# Mutating a minibinder against RimM

The target is ribosome maturation factor RimM from Prolixibacter.

Target sequence: MMRAIVKEDCTSIGYLQKTHGLDGSFTMHFEEQFDLTLEEAEYLFLEIDGGLVPFFISEDGFRYRGNDSAIIHFDEIASQEQAREFTGCAVFVFTDEIIEPEEEASPSMLMGYEVIDQKHGLLGKVVHVDDYSGNLVITVIFRENEVLIPLSDDVLTEMDEASRQLKLICPEGLIELYLE

Starting minibinder: MSIRERIIEKLREIRENYDDIMAESSERDLERLMLFLARAAGYGVFKGSPDLSEEEKEALVERLSEAAFAVMDGDPGGLDVFLEFFESLDASQ

Structure prediction before any mutation:
């Protein structure tokens, strides 16, 4: 993948906090949403005097220290003395190489989404969300009735944040239970 | 050996073995070569040239980027541009 390294195409994901041990490793802080990106990355950009410079992550050179912290080693940085040159550096990746975590819908996020069922079409907007230990149940007003729909993997087929829509395949007879 | 010295040594190795490297490299090997050249340019300019203005650093990165693409397109002369740049850093000390 040959391309120019342009800051506008990159996203800051964390920074190198301090040296760790004597082999050139660092403690690194990262935003929690970038954990999968870091797990799959072969290289990262370090910001040096305003420029982005790529460094290869060593084989087995990344391990978690906490939810937002890691120990990281780069092939090109082989001693504590060398590592000191980079403490505090911001860490970047190409924006289009970010791996988004599979996002479970949160209750507040879903409020006001339009709900579209495969069989019944547009059901209405979400007016309430209940969370039973990660099992979300949405409420829509359809034909003047409150309809409660569990958002299991079988039911929720698509969530579109841009259009704020939920596309469902409701179980046979579920919606009809709420209708006269 | 310093990071700068290792970059210079690798540039020379690539220059000496250029035809073999380009003939035998996989697509992944070539991507890693381009990333190495990008690191050489970035490290040399942003770490190795602290007294340059922002505009001068940008111009150098652009020039070294052009040299890197020339290397990837079959022109080993791009590596001579990199080596001359690193030699100029030593001479300015």
């Amino acid at each position: 993948m040959m391309r120019a390294i342009v800051k506008e195409d990159c996203t800051s994901i964390g920074y190198l906090q301090k040296t760790h041990g004597l082999d050139g490793s660092f403690t690194m802080h990262f935003e929690e949403q970038f954990d999968l990106t870091l797990e799959e990355a072969e290289y990262l950009f370090l910001e040096i005097d305003g420029g982005l410079v790529p460094f290869f992550i060593s084989e087995d050179g990344f391990r978690y220290r906490g939810n937002d912290s890691a120990i990281i080693h780069f092939d090109e940085i082989a001693s504590q003395e060398q590592a000191r040159e980079f403490t505090g550096c911001a860490v970047f990746v190409f924006t289009d190489e970010i791996i988004e975590p599979e996002e479970e819908a949160s209750p507040s996020m879903l409020m006001g989404y339009e709900v579209i069922d495969q069989k019944h079409g547009l059901l209405g907007k979400v007016v309430h969300v209940d969370d039973y230990s990660g099992n979300l149940v949405i409420t829509v007003i359809f034909r003047e009735n409150e309809v409660l729909i569990p958002l299991s993997d079988d039911v929720l087929t698509e969530m579109d944040e841009a259009s704020r829509q939920l596309k469902l395949i409701c179980p046979e007879g579920l919606i009809e239970l709420y209708l006269e | 050996m310093s990071i700068r010295e290792r970059i210079i040594e690798k540039l020379r190795e690539i220059r000496e073995n250029y035809d073999d490297i380009m003939a035998e490299s996989s697509e992944r090997d070539l991507e890693r070569l381009m990333l190495f050249l990008a690191r050489a340019a970035g490290y040399g300019v942003f770490k190795g040239s602290p007294d340059l203005s922002e505009e001068e650093k940008e111009a150098l990165v652009e020039r070294l980027s052009e040299a890197a693409f020339a290397v990837m397109d079959g022109d080993p002369g791009g590596l001579d541009v990199f080596l001359e740049f690193f030699e100029s850093l030593d001479a300015s000390q």

All structures and binding outcomes described here came from calculation, and none from experiment.

## Round 1: E31Y

E31Y was predicted to impair binding severely. Glu31, in the binder's second helix, had only grazed target Met1, yet with tyrosine no reliable complex emerged. So light a contact did not explain the loss, and the starting design remained the parent, the best design so far.

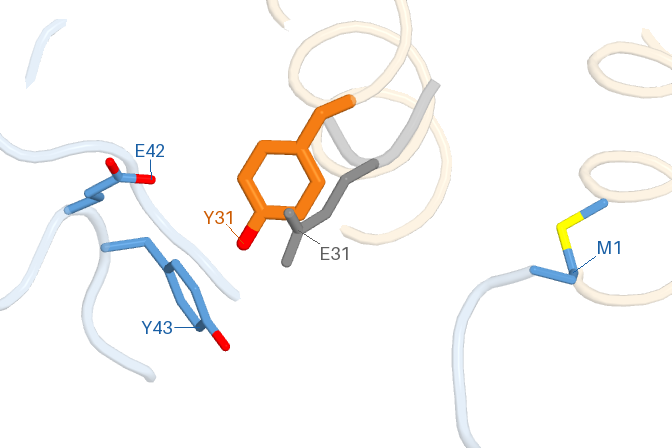
E31Y near target Met1, Glu42 and Tyr43, with the old side chain gray, the new one orange and target residues blue. Here and below, any dashes link polar atoms that lie close in one sampled model; the text follows the consensus of the predictions, so the two can differ.

## Round 2: R39K

R39K left computed binding essentially unchanged. Arg39, in helix 2, had lain against target Val53, Pro54 and Phe55 and formed a salt bridge with Glu76. Lysine kept the bridge but packed less widely, and binder Arg6 lost its hydrogen bond to target Gln82. Either cation apparently served, and the parent was retained.

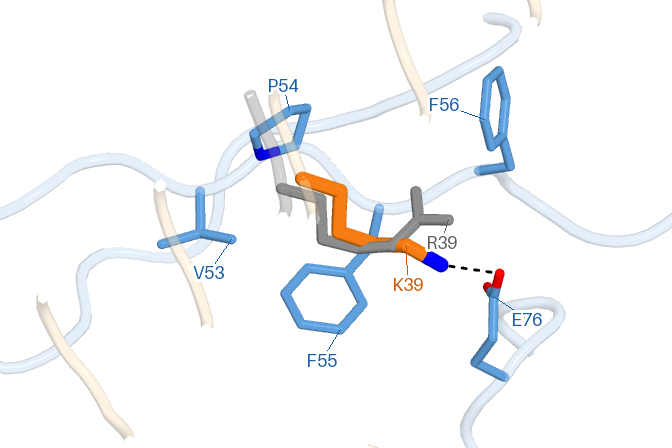
R39K beside target Pro54, Phe55 and Glu76.

## Round 3: R28E, R32V, F46R

Together, R28E, R32V and F46R were strongly disfavored by the calculation, which found no dependable binding mode. In the parent's helix 2, Arg28 paired with target Glu42, Arg32 rested on Phe56, and Phe46 covered Ile48, Asp49 and Gly51. Charge repulsion at 28 or lost packing at the other sites could have been responsible. All three were discarded.

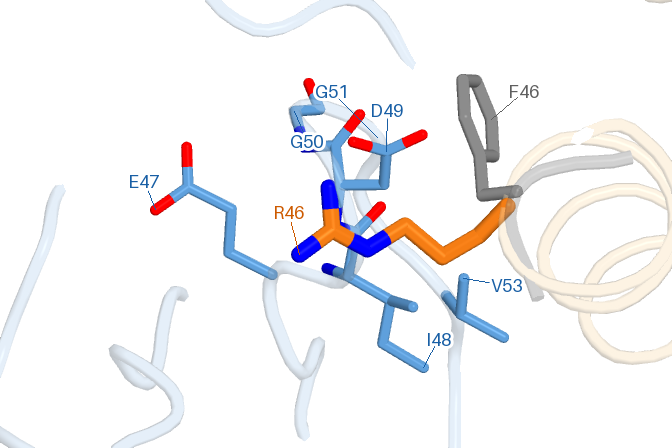
F46R near target Ile48, Asp49 and Gly51, with the variant superimposed on the parent's pose.

## Round 4: K47R

With K47R, computed binding went down sharply. Lys47 of helix 2 had packed against target Ile48 and formed a salt bridge with Glu85, whereas the arginine variant could not be placed with confidence. Since the charge was conserved, the broader guanidinium group may have fitted poorly. Lysine stayed.

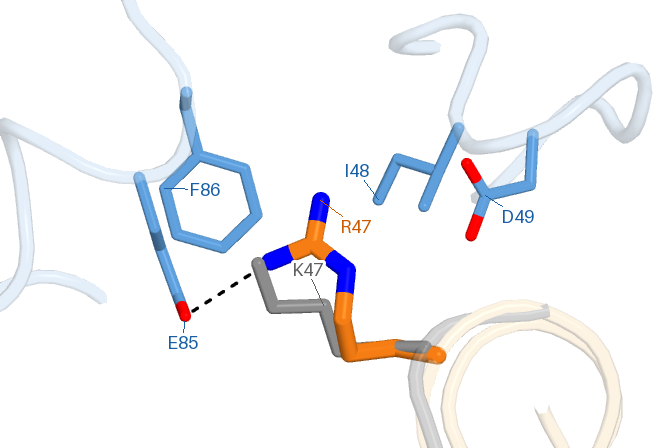
K47R beside target Ile48 and Glu85.

## Round 5: F46Y

The F46Y variant was expected to be a stronger binder and became the parent. Tyrosine covered the same target residues as phenylalanine: Ile48, Asp49 and Gly51. A hydroxyl might suit this partly polar patch, but no new contact accounted for the gain.

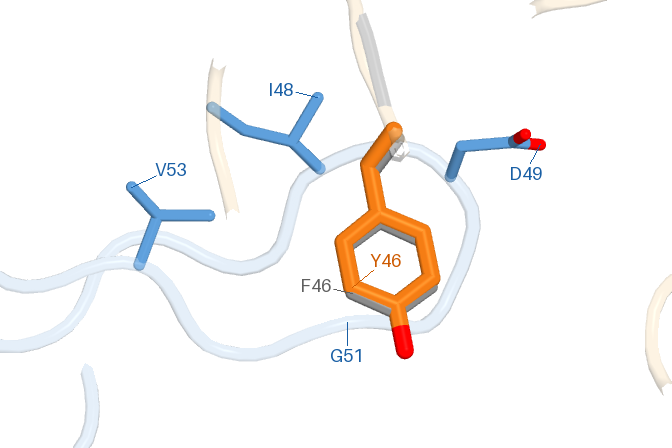
F46Y against target Ile48, Asp49 and Gly51.

## Round 6: A38Q

A38Q was predicted to bind far better and was carried forward. Ala38, in helix 2, had touched target Pro54. The longer glutamine reached the target's N-terminal loop, hydrogen bonding to the Arg3 backbone and packing on Ile5. Binder Glu31 and Phe69 also gained packing on target Met1 and Arg3, respectively. The amide probably helped secure this loop against the binder.

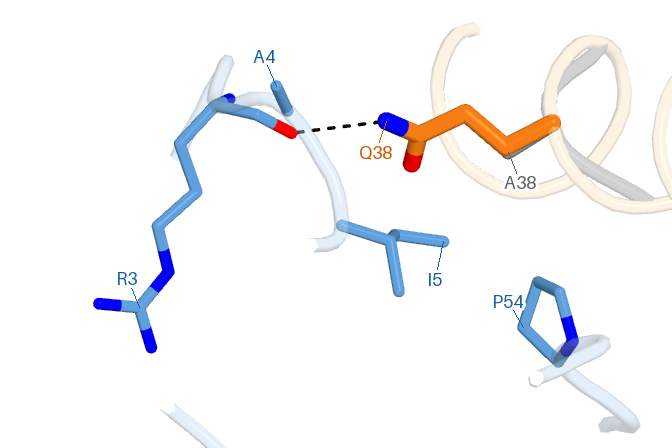
A38Q among target Arg3, Ala4, Ile5 and Pro54.

## Round 7: R32F, Y46K, M72Y

The combination of R32F, Y46K and M72Y was expected to be a much weaker binder, and it yielded no trustworthy complex. It altered three packing sites at once: Arg32 on target Phe56, Tyr46 on the Ile48 patch, and Met72, in helix 3, on target Met2. The loss could not be assigned to any one, and the parent stood.

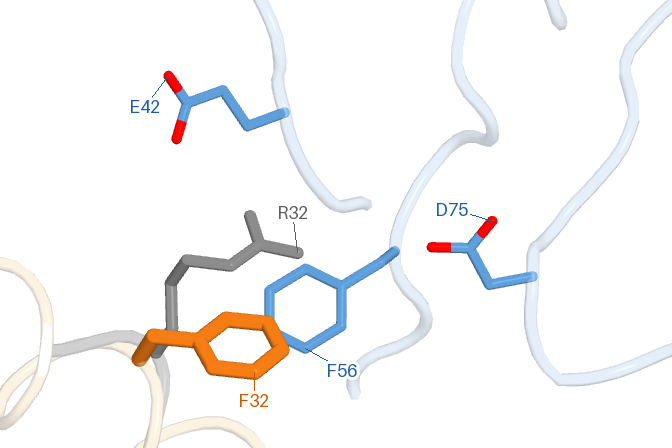
R32F near target Glu42, Phe56 and Asp75, with the variant overlaid on the parent's pose.

## Round 8: V81I

V81I made no real difference to predicted binding and was not kept. Neither valine nor the slightly larger isoleucine at this helix 4 position made lasting contact with the target.

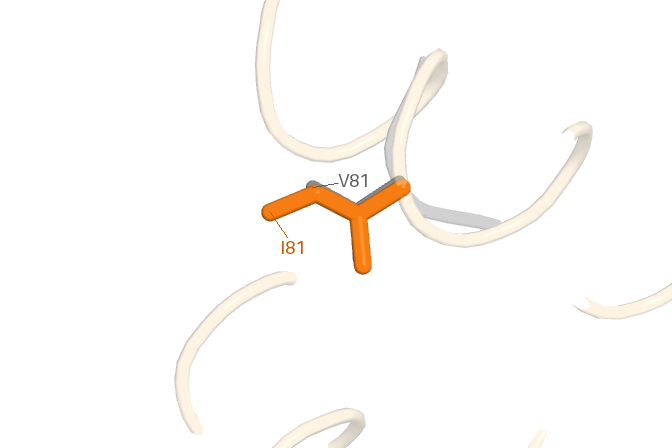
V81I, with no target residue near enough to draw.

## Round 9: R32A

Computed binding fell steeply with R32A, so arginine was retained. Its long side chain had lain on target Phe56, which alanine scarcely reached. Arginine can cover an aromatic ring while offering charge to nearby acids such as target Glu42, and truncation presumably forfeited both advantages.

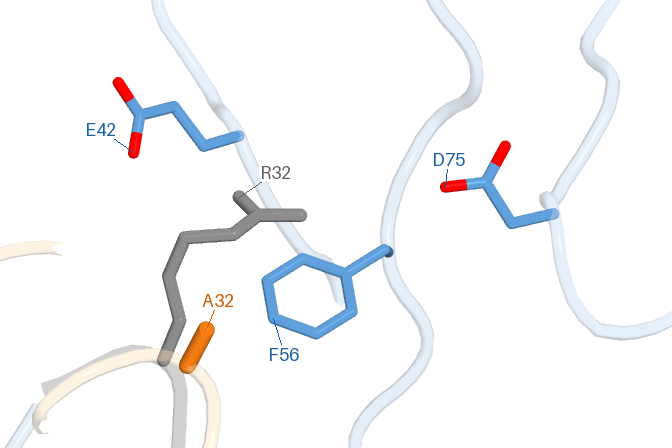
R32A near target Glu42, Phe56 and Asp75.

## Round 10: L35Y

The calculation strongly disfavored L35Y. Leu35, in helix 2, had nestled against target Tyr43, Pro54 and Phe56. Tyrosine kept all three contacts and even added a hydrogen bond to target Tyr43, so the contacts alone did not explain the result. The ring may have been too bulky or polar for this hydrophobic site, and leucine stayed.

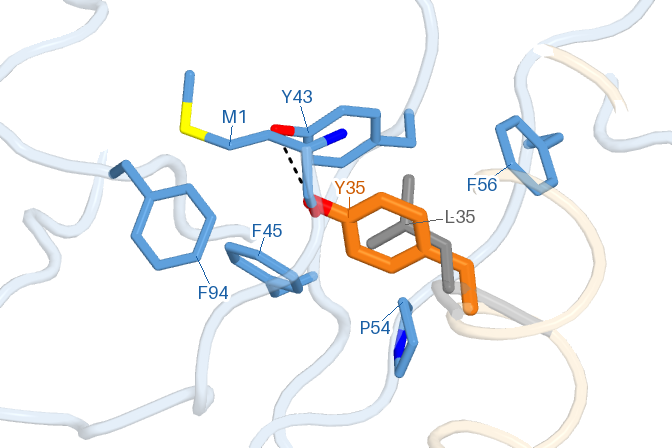
L35Y against target Tyr43, Pro54 and Phe56.

## Round 11: M34I, G42K, K57Y

M34I, G42K and K57Y were jointly predicted to bind much worse, with no credible docked arrangement. Met34 had packed on target Met2, Gly42 had brushed Val53, and Lys57 of helix 3 had paired with Asp49. Altered packing, crowding where glycine had left room, or the missing salt bridge were all possible causes. None of the mutations was kept.

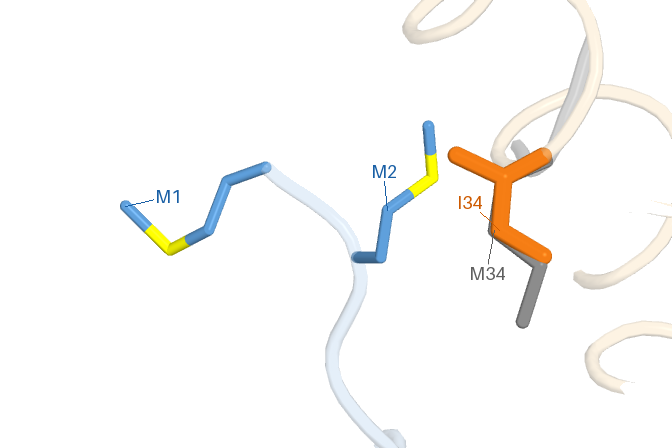
M34I near target Met1 and Met2, with the variant superimposed on the parent's pose.

## Round 12: R28K, R39Q, Y46H

R28K, R39Q and Y46H together left predicted binding about level, and the parent was retained. Lys28 preserved the salt bridge to target Glu42, and His46 covered the same patch as tyrosine. Gln39 traded the salt bridge with target Glu76 for hydrogen bonds to that residue and the Pro54 backbone. Binder Tyr43 lost a hydrogen bond to target Glu85. The mutations may each have been neutral, or their effects may have canceled.

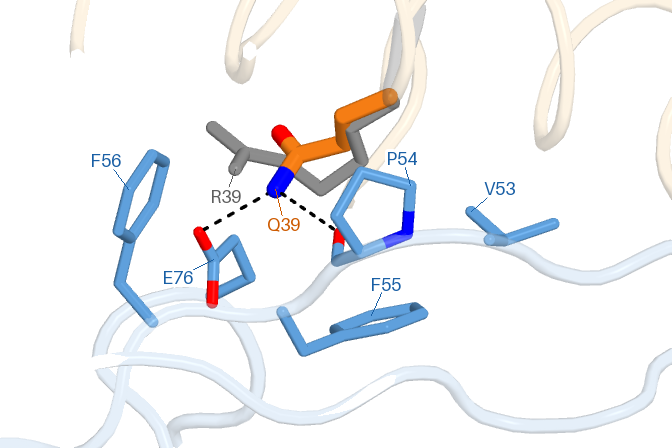
R39Q beside target Pro54, Phe55 and Glu76.

## Round 13: E31R

The calculation neither favored nor disfavored E31R, which was not adopted. Glu31 had by now formed a hydrogen bond to the backbone of target Met1. Arginine lost this bond but kept the packing, while binder Gln38 gained contact with target Pro54. Given the tyrosine result, flexibility may have mattered more here than the sign of the charge.

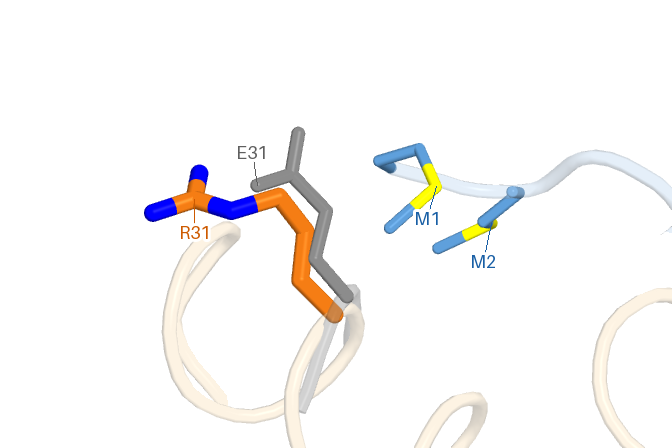
E31R near target Met1 and Met2.

## Round 14: E62A

Computed binding held steady with E62A. This helix 3 position had no persistent target contact before or after losing its charge, and the parent was unchanged.

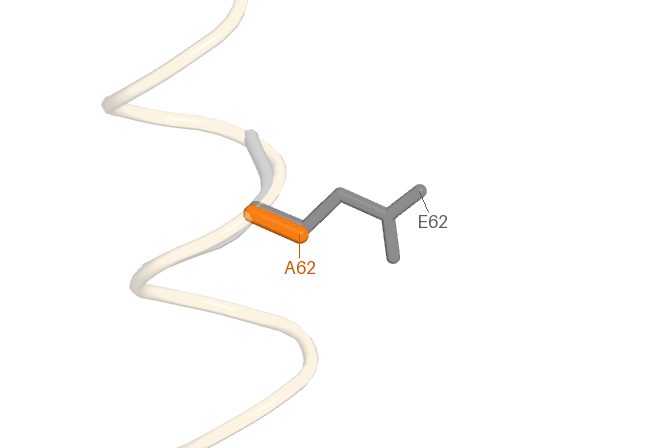
E62A, with no target residue within drawing range.

## Round 15: L30K, R39Q, S65V

L30K, R39Q and S65V were together predicted to improve binding, and the variant became the parent. Lys30, like leucine, only skimmed target Met2, while Val65 in helix 3 made a faint new contact with Ala4. Gln39 again hydrogen bonded to target Glu76 and the Pro54 backbone.

Elsewhere, Gln38 added packing on target Ala4 and a hydrogen bond to the Ile5 backbone, and Lys47 regained its salt bridge with Glu85. Binder Arg6 lost its bond to target Gln82, and Leu35 its contact with Pro54. A closer hold on the N-terminal loop may have helped, but no single mutation could be credited.

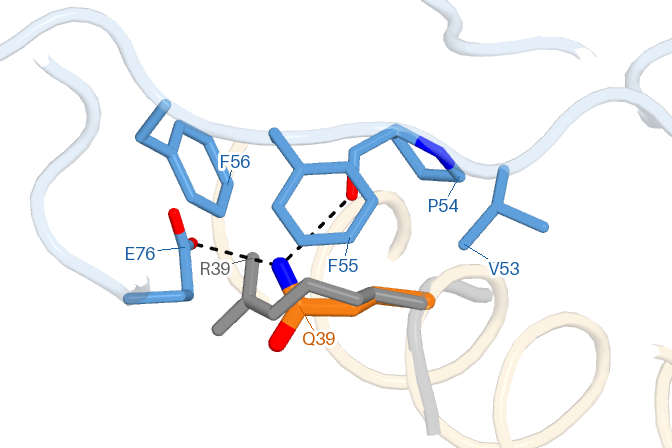
R39Q near target Val53, Pro54 and Glu76.

## Round 16: Y46M

Y46M was predicted to bind about as well as the parent and was set aside. Methionine covered target Ile48, Asp49 and Gly51 as tyrosine had, although binder Gln38 lost its packing on target Ala4. An aromatic ring thus appeared dispensable at 46.

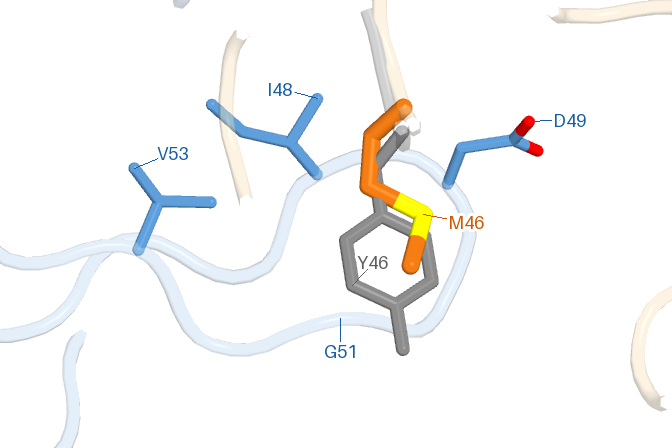
Y46M against target Ile48, Asp49 and Gly51.

## Round 17: I3N, E31Q, R32G

Computed binding went down when I3N, E31Q and R32G were combined, and the parent was kept. In helix 1, Asn3 retained isoleucine's contact with target Phe86 but exchanged packing on Gln82 for a hydrogen bond to Glu85. Gln31 lost the bond to target Met1. Gly32 gave up a salt bridge with target Glu42 and most contact with Phe56. Binder Tyr43 gained packing on target Glu85, while Lys47 left Ile48. The decline was consistent with R32A, though milder, and its cause was not isolated.

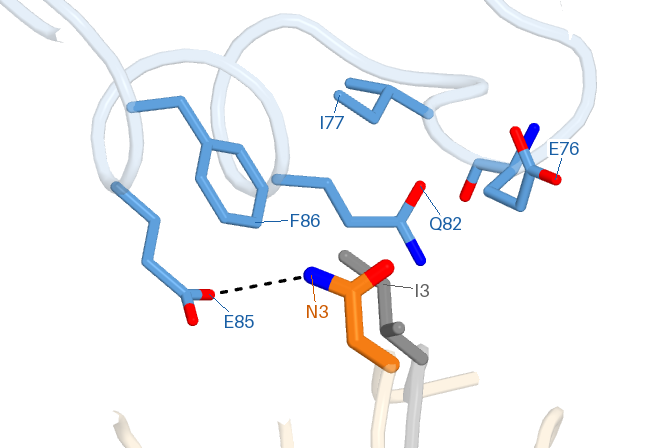
I3N near target Gln82, Glu85 and Phe86.

## What the predictions favor

The best design came from round 15 and carried L30K, A38Q, R39Q, F46Y and S65V. It was predicted to bind far better than the starting design, through a confidently modeled interface.

Final sequence: MSIRERIIEKLREIRENYDDIMAESSERDKERLMLFLQQAAGYGVYKGSPDLSEEEKEALVERLVEAAFAVMDGDPGGLDVFLEFFESLDASQ

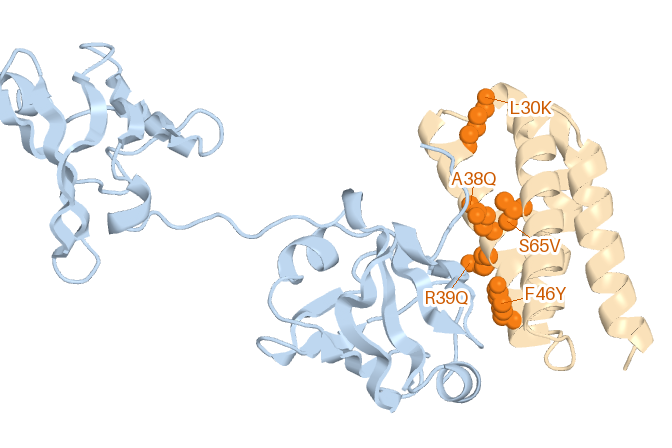
The final complex, with the target pale blue, the binder pale orange and side chains that differ from the start as orange spheres.

Binder helix 2 carried most of the interface. The predictions favor glutamine at 38 to hydrogen bond with the target's N-terminal backbone, leucine at 35 against target Tyr43 and Phe56, arginine at 32 across Phe56 and Glu42, and lysine at 47 between Ile48 and Glu85. Position 46 suits tyrosine or methionine over the target's Ile48 patch, and 39 accepts a long polar or basic side chain facing Glu76.

Around this core, the best design kept cations at 28 and 57 opposite target Glu42 and Asp49, Ile3 and Tyr43 on target Phe86, and Met34, Phe69 and Met72 along the N-terminal loop. None of these was tested alone.

The predictions argue against tyrosine at 31 or 35, truncation at 32, and even the conservative change to arginine at 47. Mutations away from the interface, at 62 and 81, offered no computed benefit.